Researcher: The target is a DUF4242 domain-containing protein from Actinomycetes, with the sequence: MPRYLVERTFTDGLDIPMNADGVATCSAVVNANTKQDVTWVHSYVTTDKTSTFCIYDAPSPEAIRAAAEETQLPIDRITEVRVLDPYFYV

The starting nanobody is: QVQLQESGGGLVQAGGSLRLSCAASGSIFSSYIKGWYRQAPGKEREFVAAILYRGFTFYADSVKGRFTISRDNAKNTVYLQMNSLKPEDTAVYYCAVHRYLFSRKKYWGQGTQVTVSS

The predicted pose of the binder on its target:
Amino acid sequence: MPRYLVERTFTDGLDIPMNADGVATCSAVVNANTKQDVTWVHSYVTTDKTSTFCIYDAPSPEAIRAAAEETQLPIDRITEVRVLDPYFYV
Amino acid sequence: QVQLQESGGGLVQAGGSLRLSCAASGSIFSSYIKGWYRQAPGKEREFVAAILYRGFTFYADSVKGRFTISRDNAKNTVYLQMNSLKPEDTAVYYCAVHRYLFSRKKYWGQGTQVTVSS
């Protein structure tokens, strides 16, 4: 399964509450992603909470865009990536 | 600006039903995510239900199967059908709209009281 880096900008700011409300919202995103064979690996959030860098395993960039249209998440760019891990060099 | 007004709250016996409405002003209502939230006495405001621009819906576990969110974009209105009501559903219900999932900025209504008697 290819891996992608998805960049997103939230012009009105980002809020992902670490509570039951956040769990409900993230579960809905996972459900929508599953319809497109998109698997969320993890995300990085900038300290000003305006941007995210999300790592997905997905069959194609088009699958990621289809999932994001359903969930109303912004996309700036999708880049196919591979893992480079320092552990490989120990 | 978006202004929101909830209606349809009231007193109902346990097991009963209510339908809440939220009318919006503003041309951007159809493109926004619409949601319902509630705040019970002594508790923090909590998520109830949401409907996204393309019609995808999701619910808090506590209301799943009993509550249904819907919308009428022509009337700039979002609805919450509440069935099989329990005393634990007693709260002020707020509608809210926002642009993206996880957006910090939300536009809030004034709230409507729902009271479920045992």
């Amino acid at each position: 399964m290819p891996r992608y880096l998805v960049e997103r900008t939230f012009t009105d700011g980002l809020d992902i509450p670490m509570n039951a409300d956040g769990v409900a919202t993230c579960s809905a995103v996972v459900n929508a992603n599953t319809k497109q064979d998109v698997t969320w690996v993890h995300s990085y959030v900038t300290t000003d909470k305006t941007s995210t860098f999300c790592i997905y395993d997905a069959p194609s960039p088009e699958a990621i865009r289809a999932a994001a249209e359903e969930t109303q998440l912004p996309i700036d760019r999708i880049t196919e990536v591979r893992v480079l891990d320092p552990y490989f060099y120990v | 600006q978006v202004q929101l007004q909830e209606s349809g709250g009231g007193l109902v016996q346990a097991g009963g039903s209510l339908r809440l409405s939220c009318a919006a002003s503003g041309s951007i209502f159809s493109s926004y995510i619409k949601g319902w939230y509630r705040q019970a006495p002594g508790k923090e405001r909590e998520f109830v239900a949401a409907i996204l621009y393309r019609g995808f819906t999701f619910y808090a576990d506590s209301v799943k199967g009993r509550f249904t969110i819907s919308r009428d974009n022509a009337k700039n209105t979002v609805y919450l059908q509440m069935n099989s009501l329990k005393p634990e559903d007693t709260a002020v219900y707020y509608c809210a709209v926002h642009r993206y999932l996880f957006s910090r900025k939300k536009y809030w209504g004034q709230g409507t009281q729902v009271t479920v008697s045992s």

Modeller: All structures and binding effects here are computed, and only experiments could confirm them.

Researcher: Numbering sequentially along each chain, what does changing the binder's isoleucine 33 to tyrosine in CDR1 do?

Modeller: The mutant is predicted to bind far worse. Ile33 rests against the target's Gln72, and a bulky ring may not fit there, though the mutant has no reliable placement to confirm this.

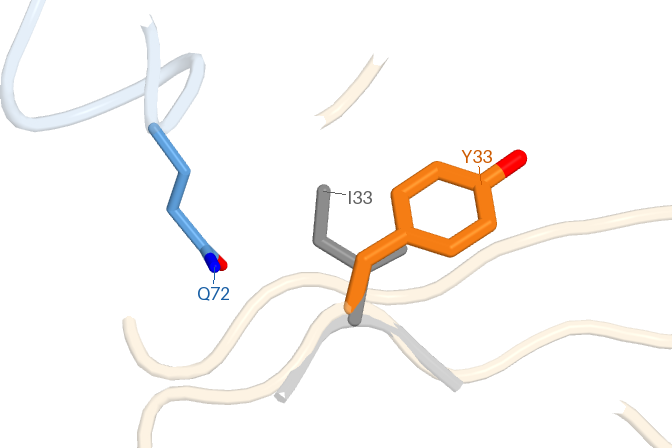
Isoleucine 33 to tyrosine beside target Gln72, with the old side chain gray, the new one orange and the target blue. Throughout, dashed lines are the polar contacts of just the one model drawn; some don't hold up in repeat predictions, and the text doesn't count them.

Researcher: What about leucine 101 to asparagine with arginine 104 to tyrosine, in CDR3?

Modeller: That pair is predicted to bind far worse. Leu101 touches target Thr25, Thr71 and Leu73, while Arg104 lies along target Gly13 to Asp15. The mutant's position is uncertain. Burying a polar amide could be costly, but either substitution may be responsible.

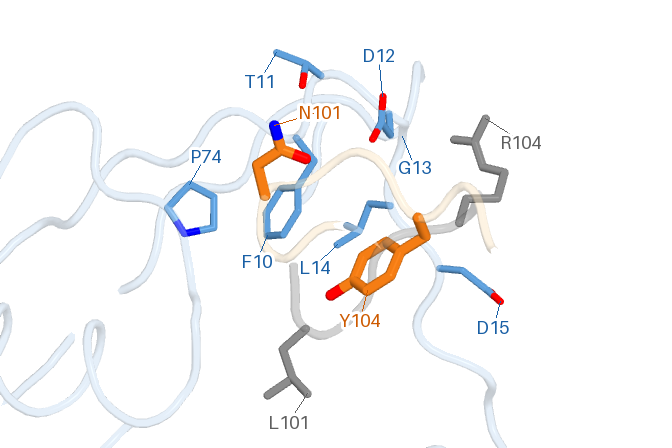
Leucine 101 to asparagine and arginine 104 to tyrosine, overlaid on the parent's pose near target Phe10 to Asp15 and Pro74.

Researcher: And phenylalanine 56 to glutamate, in CDR2?

Modeller: It is predicted to bind worse, with no dependable docked structure. Phe56 lies against target Ala28 and Glu70, so glutamate probably gives up nonpolar contact while bringing like charges together.

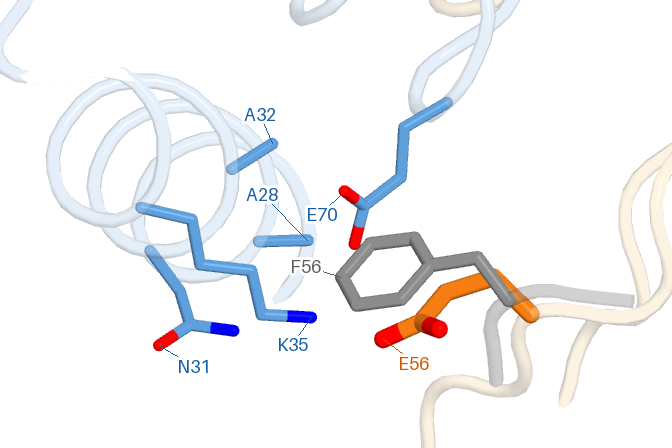
Phenylalanine 56 to glutamate near target Ala28 and Glu70.

Researcher: How does leucine 101 to valine fare?

Modeller: Valine is predicted to bind worse. It keeps the backbone hydrogen bond to target Gln72 and still meets Thr71 and Leu73, but loses Thr25. The shorter side chain seems to underfill this site.

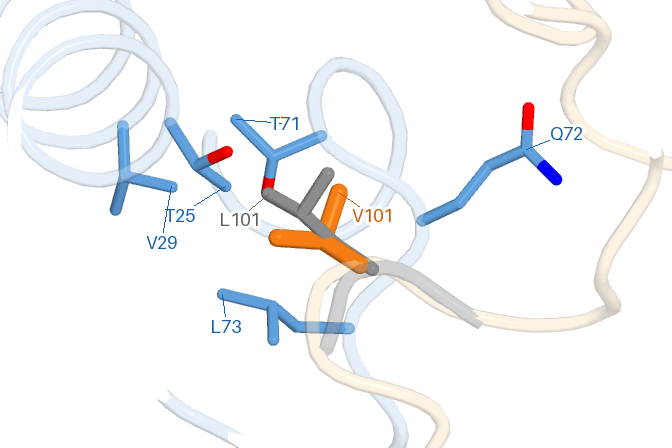
Leucine 101 to valine among target Thr25, Thr71 and Leu73.

Researcher: What of leucine 101 to methionine with arginine 104 to leucine?

Modeller: This mutant is predicted to bind better and becomes the parent. Met101 keeps leucine's contacts and also reaches target Val29, as a longer, flexible side chain can. Leu104 trades a hydrogen bond to the backbone of target Leu14 for packing against that residue. This comparison alone cannot divide the credit.

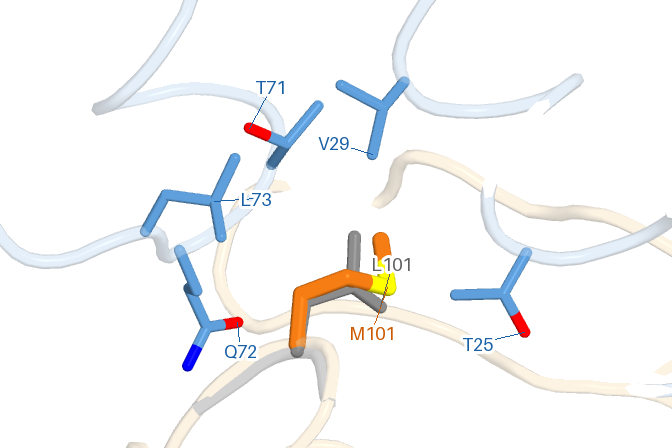
Leucine 101 to methionine among target Thr25, Val29, Thr71 and Leu73.

Researcher: On that parent, what does tyrosine 100 to phenylalanine do in CDR3?

Modeller: It is predicted to bind far worse. Tyr100 sits against target Phe10 and Pro74, and without its hydroxyl the binder cannot be placed confidently. Those contacts don't explain the loss, since phenylalanine keeps the ring.

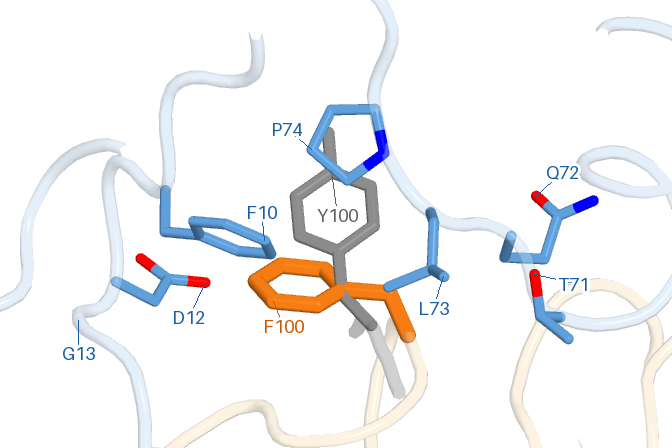
Tyrosine 100 to phenylalanine near target Phe10, Leu73 and Pro74.

Researcher: And lysine 106 to arginine, further along CDR3?

Modeller: Predicted binding is about the same, so lysine stays. It only grazes target Asp15, and arginine finds no lasting contact, suggesting a peripheral position.

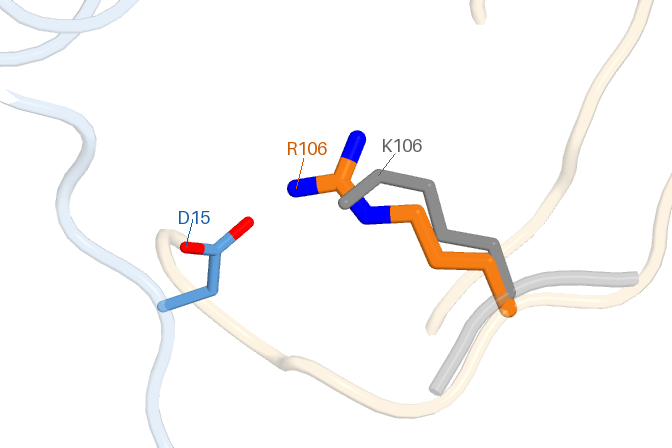
Lysine 106 to arginine near target Asp15.

Researcher: What happens with phenylalanine 56 to leucine?

Modeller: The mutant is predicted to bind better, and Leu56 is carried forward. The ring's packing against target Ala28 and Glu70 gives way to light contact with those two, Ala32 and Thr71. That doesn't readily explain a gain, though a smaller nonpolar group may sit more easily between the target's helices.

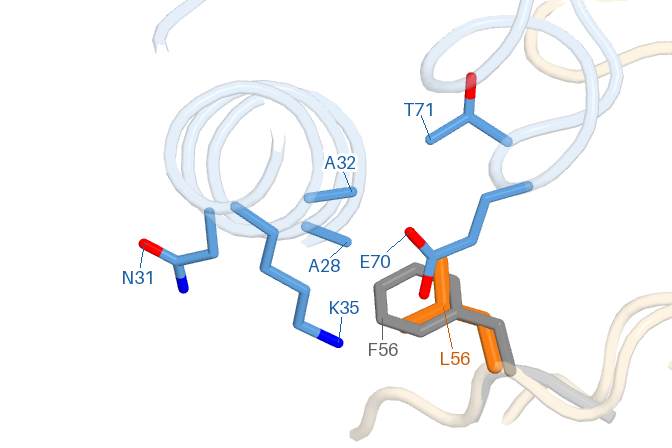
Phenylalanine 56 to leucine near target Ala28, Ala32, Glu70 and Thr71.

Researcher: How about arginine 99 to glutamate, in CDR3?

Modeller: Reversing the charge gives a mutant predicted to bind far worse, with no trustworthy pose. Arg99 makes a backbone-mediated hydrogen bond with target Gln72. Glutamate might disturb the loop or be repelled by this acidic face of the target.

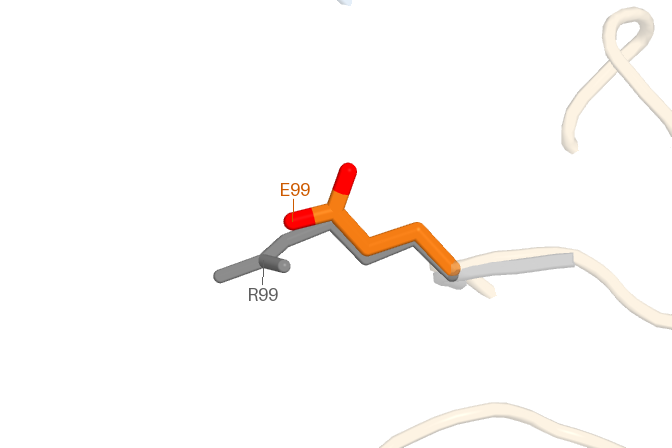
Arginine 99 to glutamate, with no target residue close enough to draw.

Researcher: And leucine 52 to methionine in CDR2, with serine 103 to proline in CDR3?

Modeller: Together they are predicted to bind far worse, and the complex is poorly defined. In the parent, Leu52 meets target Thr71 and Gln72, while Ser103 brushes target Gly13 and Asp15. Proline could distort the backbone pairing on either side of it, but methionine's effect is not separable.

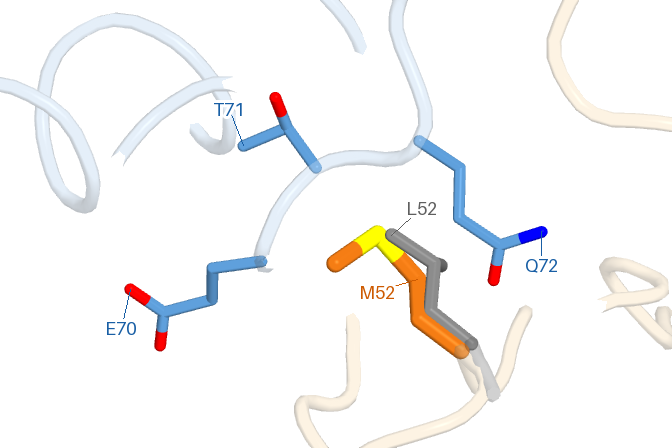
Leucine 52 to methionine, overlaid on the parent's pose near target Glu70, Thr71 and Gln72.

Researcher: What about arginine 54 to leucine with phenylalanine 58 to tyrosine, both in CDR2?

Modeller: The mutant is predicted to bind about as well, and neither substitution is kept. Leu54 still touches target Glu69 but loses the salt bridge. Tyr58 retains contact with target Ala24, Thr25 and Ala28 and adds a hydrogen bond to Thr25. The effects may cancel, or both may be small.

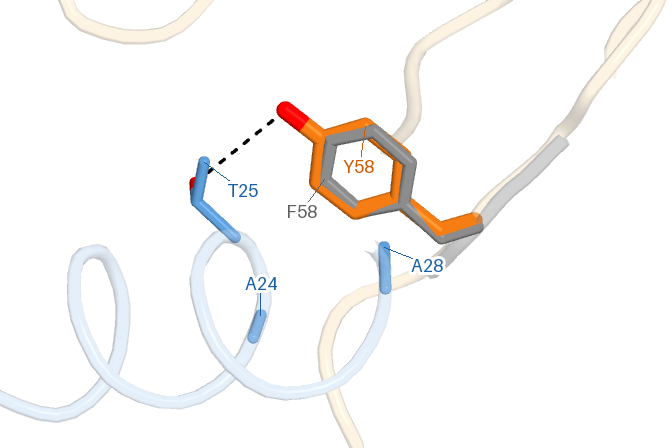
Phenylalanine 58 to tyrosine beside target Ala24, Thr25 and Ala28.

Researcher: What does lysine 105 to arginine do in CDR3?

Modeller: It leaves predicted binding essentially unchanged, and the parent stands. Both residues lie against target Asp12 and pair with its backbone, and both are positively charged.

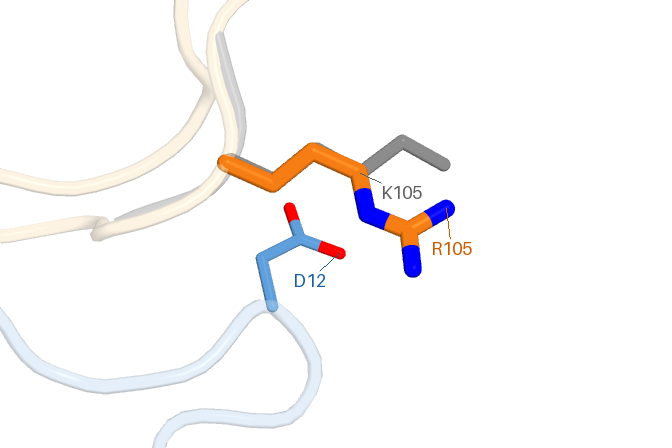
Lysine 105 to arginine beside target Asp12.

Researcher: And tyrosine 59 to isoleucine, in CDR2?

Modeller: This one is predicted to bind far worse. Either residue only skims target Ala24, but the binder's neighbouring Phe58 loses its packing against target Ala24 and Thr25. Tyr59 may therefore help hold that ring in position.

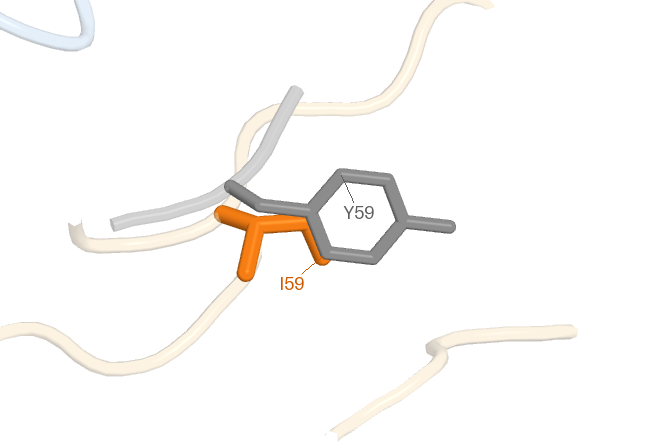
Tyrosine 59 to isoleucine, with no target residue near enough to show.

Researcher: How does leucine 56 to tyrosine compare?

Modeller: Tyrosine is predicted to bind worse. It settles against target Ala28 but gives up leucine's light touches on Ala32, Glu70 and Thr71. As with phenylalanine, a ring seems less suited here.

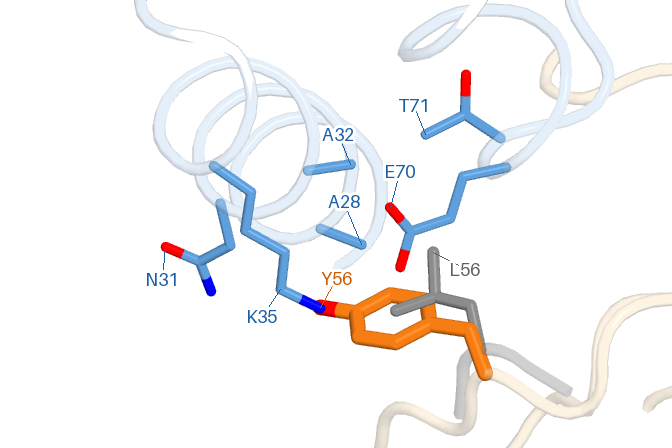
Leucine 56 to tyrosine near target Ala28, Ala32, Glu70 and Thr71.

Researcher: What about returning leucine 104 to arginine?

Modeller: The two are predicted to bind similarly, so leucine stays. Both pair with the backbone of target Gly13 and touch Gly13, Leu14 and Asp15, and arginine regains its hydrogen bond to Leu14. This suggests Met101 supplied the earlier double mutant's gain.

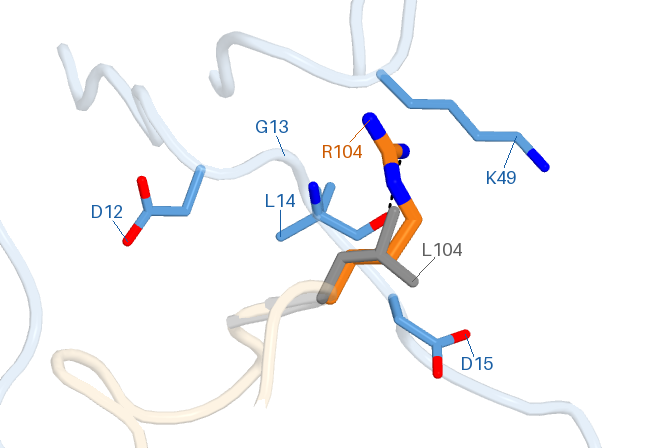
Leucine 104 to arginine along target Gly13, Leu14 and Asp15.

Researcher: And arginine 54 to histidine, with phenylalanine 102 to tryptophan in CDR3?

Modeller: That combination is predicted to bind far worse. His54 loses the salt bridge to target Glu69 and touches Glu70 instead. Trp102 keeps phenylalanine's contacts, adding target Leu14 and a hydrogen bond to Thr25. However, Met101 loses target Val29, and Lys105 loses its backbone bond to target Asp12. The larger ring may displace CDR3, though neither substitution is tested alone.

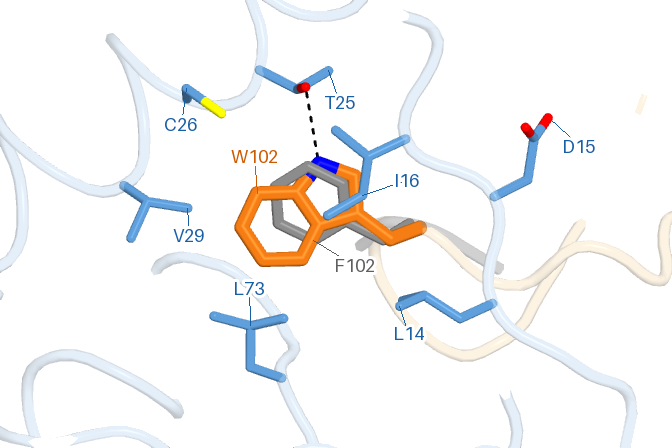
Phenylalanine 102 to tryptophan among target Leu14, Ile16, Thr25, Cys26, Val29 and Leu73.

Researcher: Which design comes out best overall?

Modeller: The one combining phenylalanine 56 to leucine, leucine 101 to methionine and arginine 104 to leucine. It is predicted to bind far better than the start, with moderate confidence in its interface.

Its sequence is: QVQLQESGGGLVQAGGSLRLSCAASGSIFSSYIKGWYRQAPGKEREFVAAILYRGLTFYADSVKGRFTISRDNAKNTVYLQMNSLKPEDTAVYYCAVHRYMFSLKKYWGQGTQVTVSS

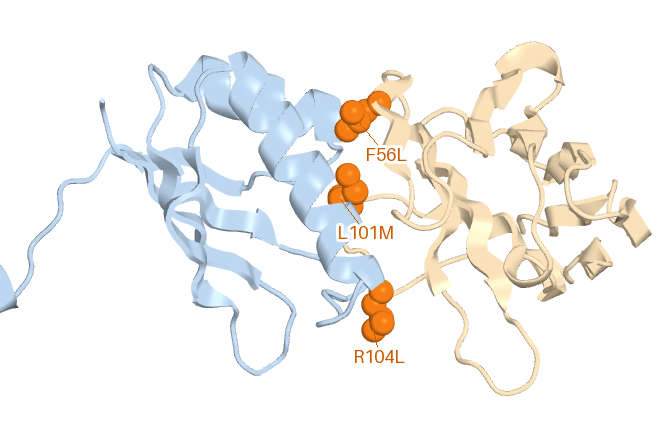
The final complex, with the target pale blue, the binder pale orange and the substituted side chains as orange spheres.

Researcher: What does this target want from a binder?

Modeller: The predictions favor a CDR3 that pairs its backbone with target Asp12, Gly13, Asp15 and Gln72 while covering the nonpolar patch around Ile16, Val29 and Leu73. That means a long, flexible hydrophobic residue at binder position 101, flanked by Tyr100 and Phe102. The binder's Ser31, Ile33, Leu52, Tyr53 and Arg99 gather around target Gln72. Phe47 and Phe58 lie on the target helix bearing Ala24, with Phe58 apparently supported by Tyr59.

Binder position 56 does best with a medium aliphatic side chain, while 104, 105 and 106 each tolerate arginine. The predictions argue against a bulky ring at 33, glutamate at 56 or 99, a shorter side chain at 101, and replacing Tyr59 or Tyr100.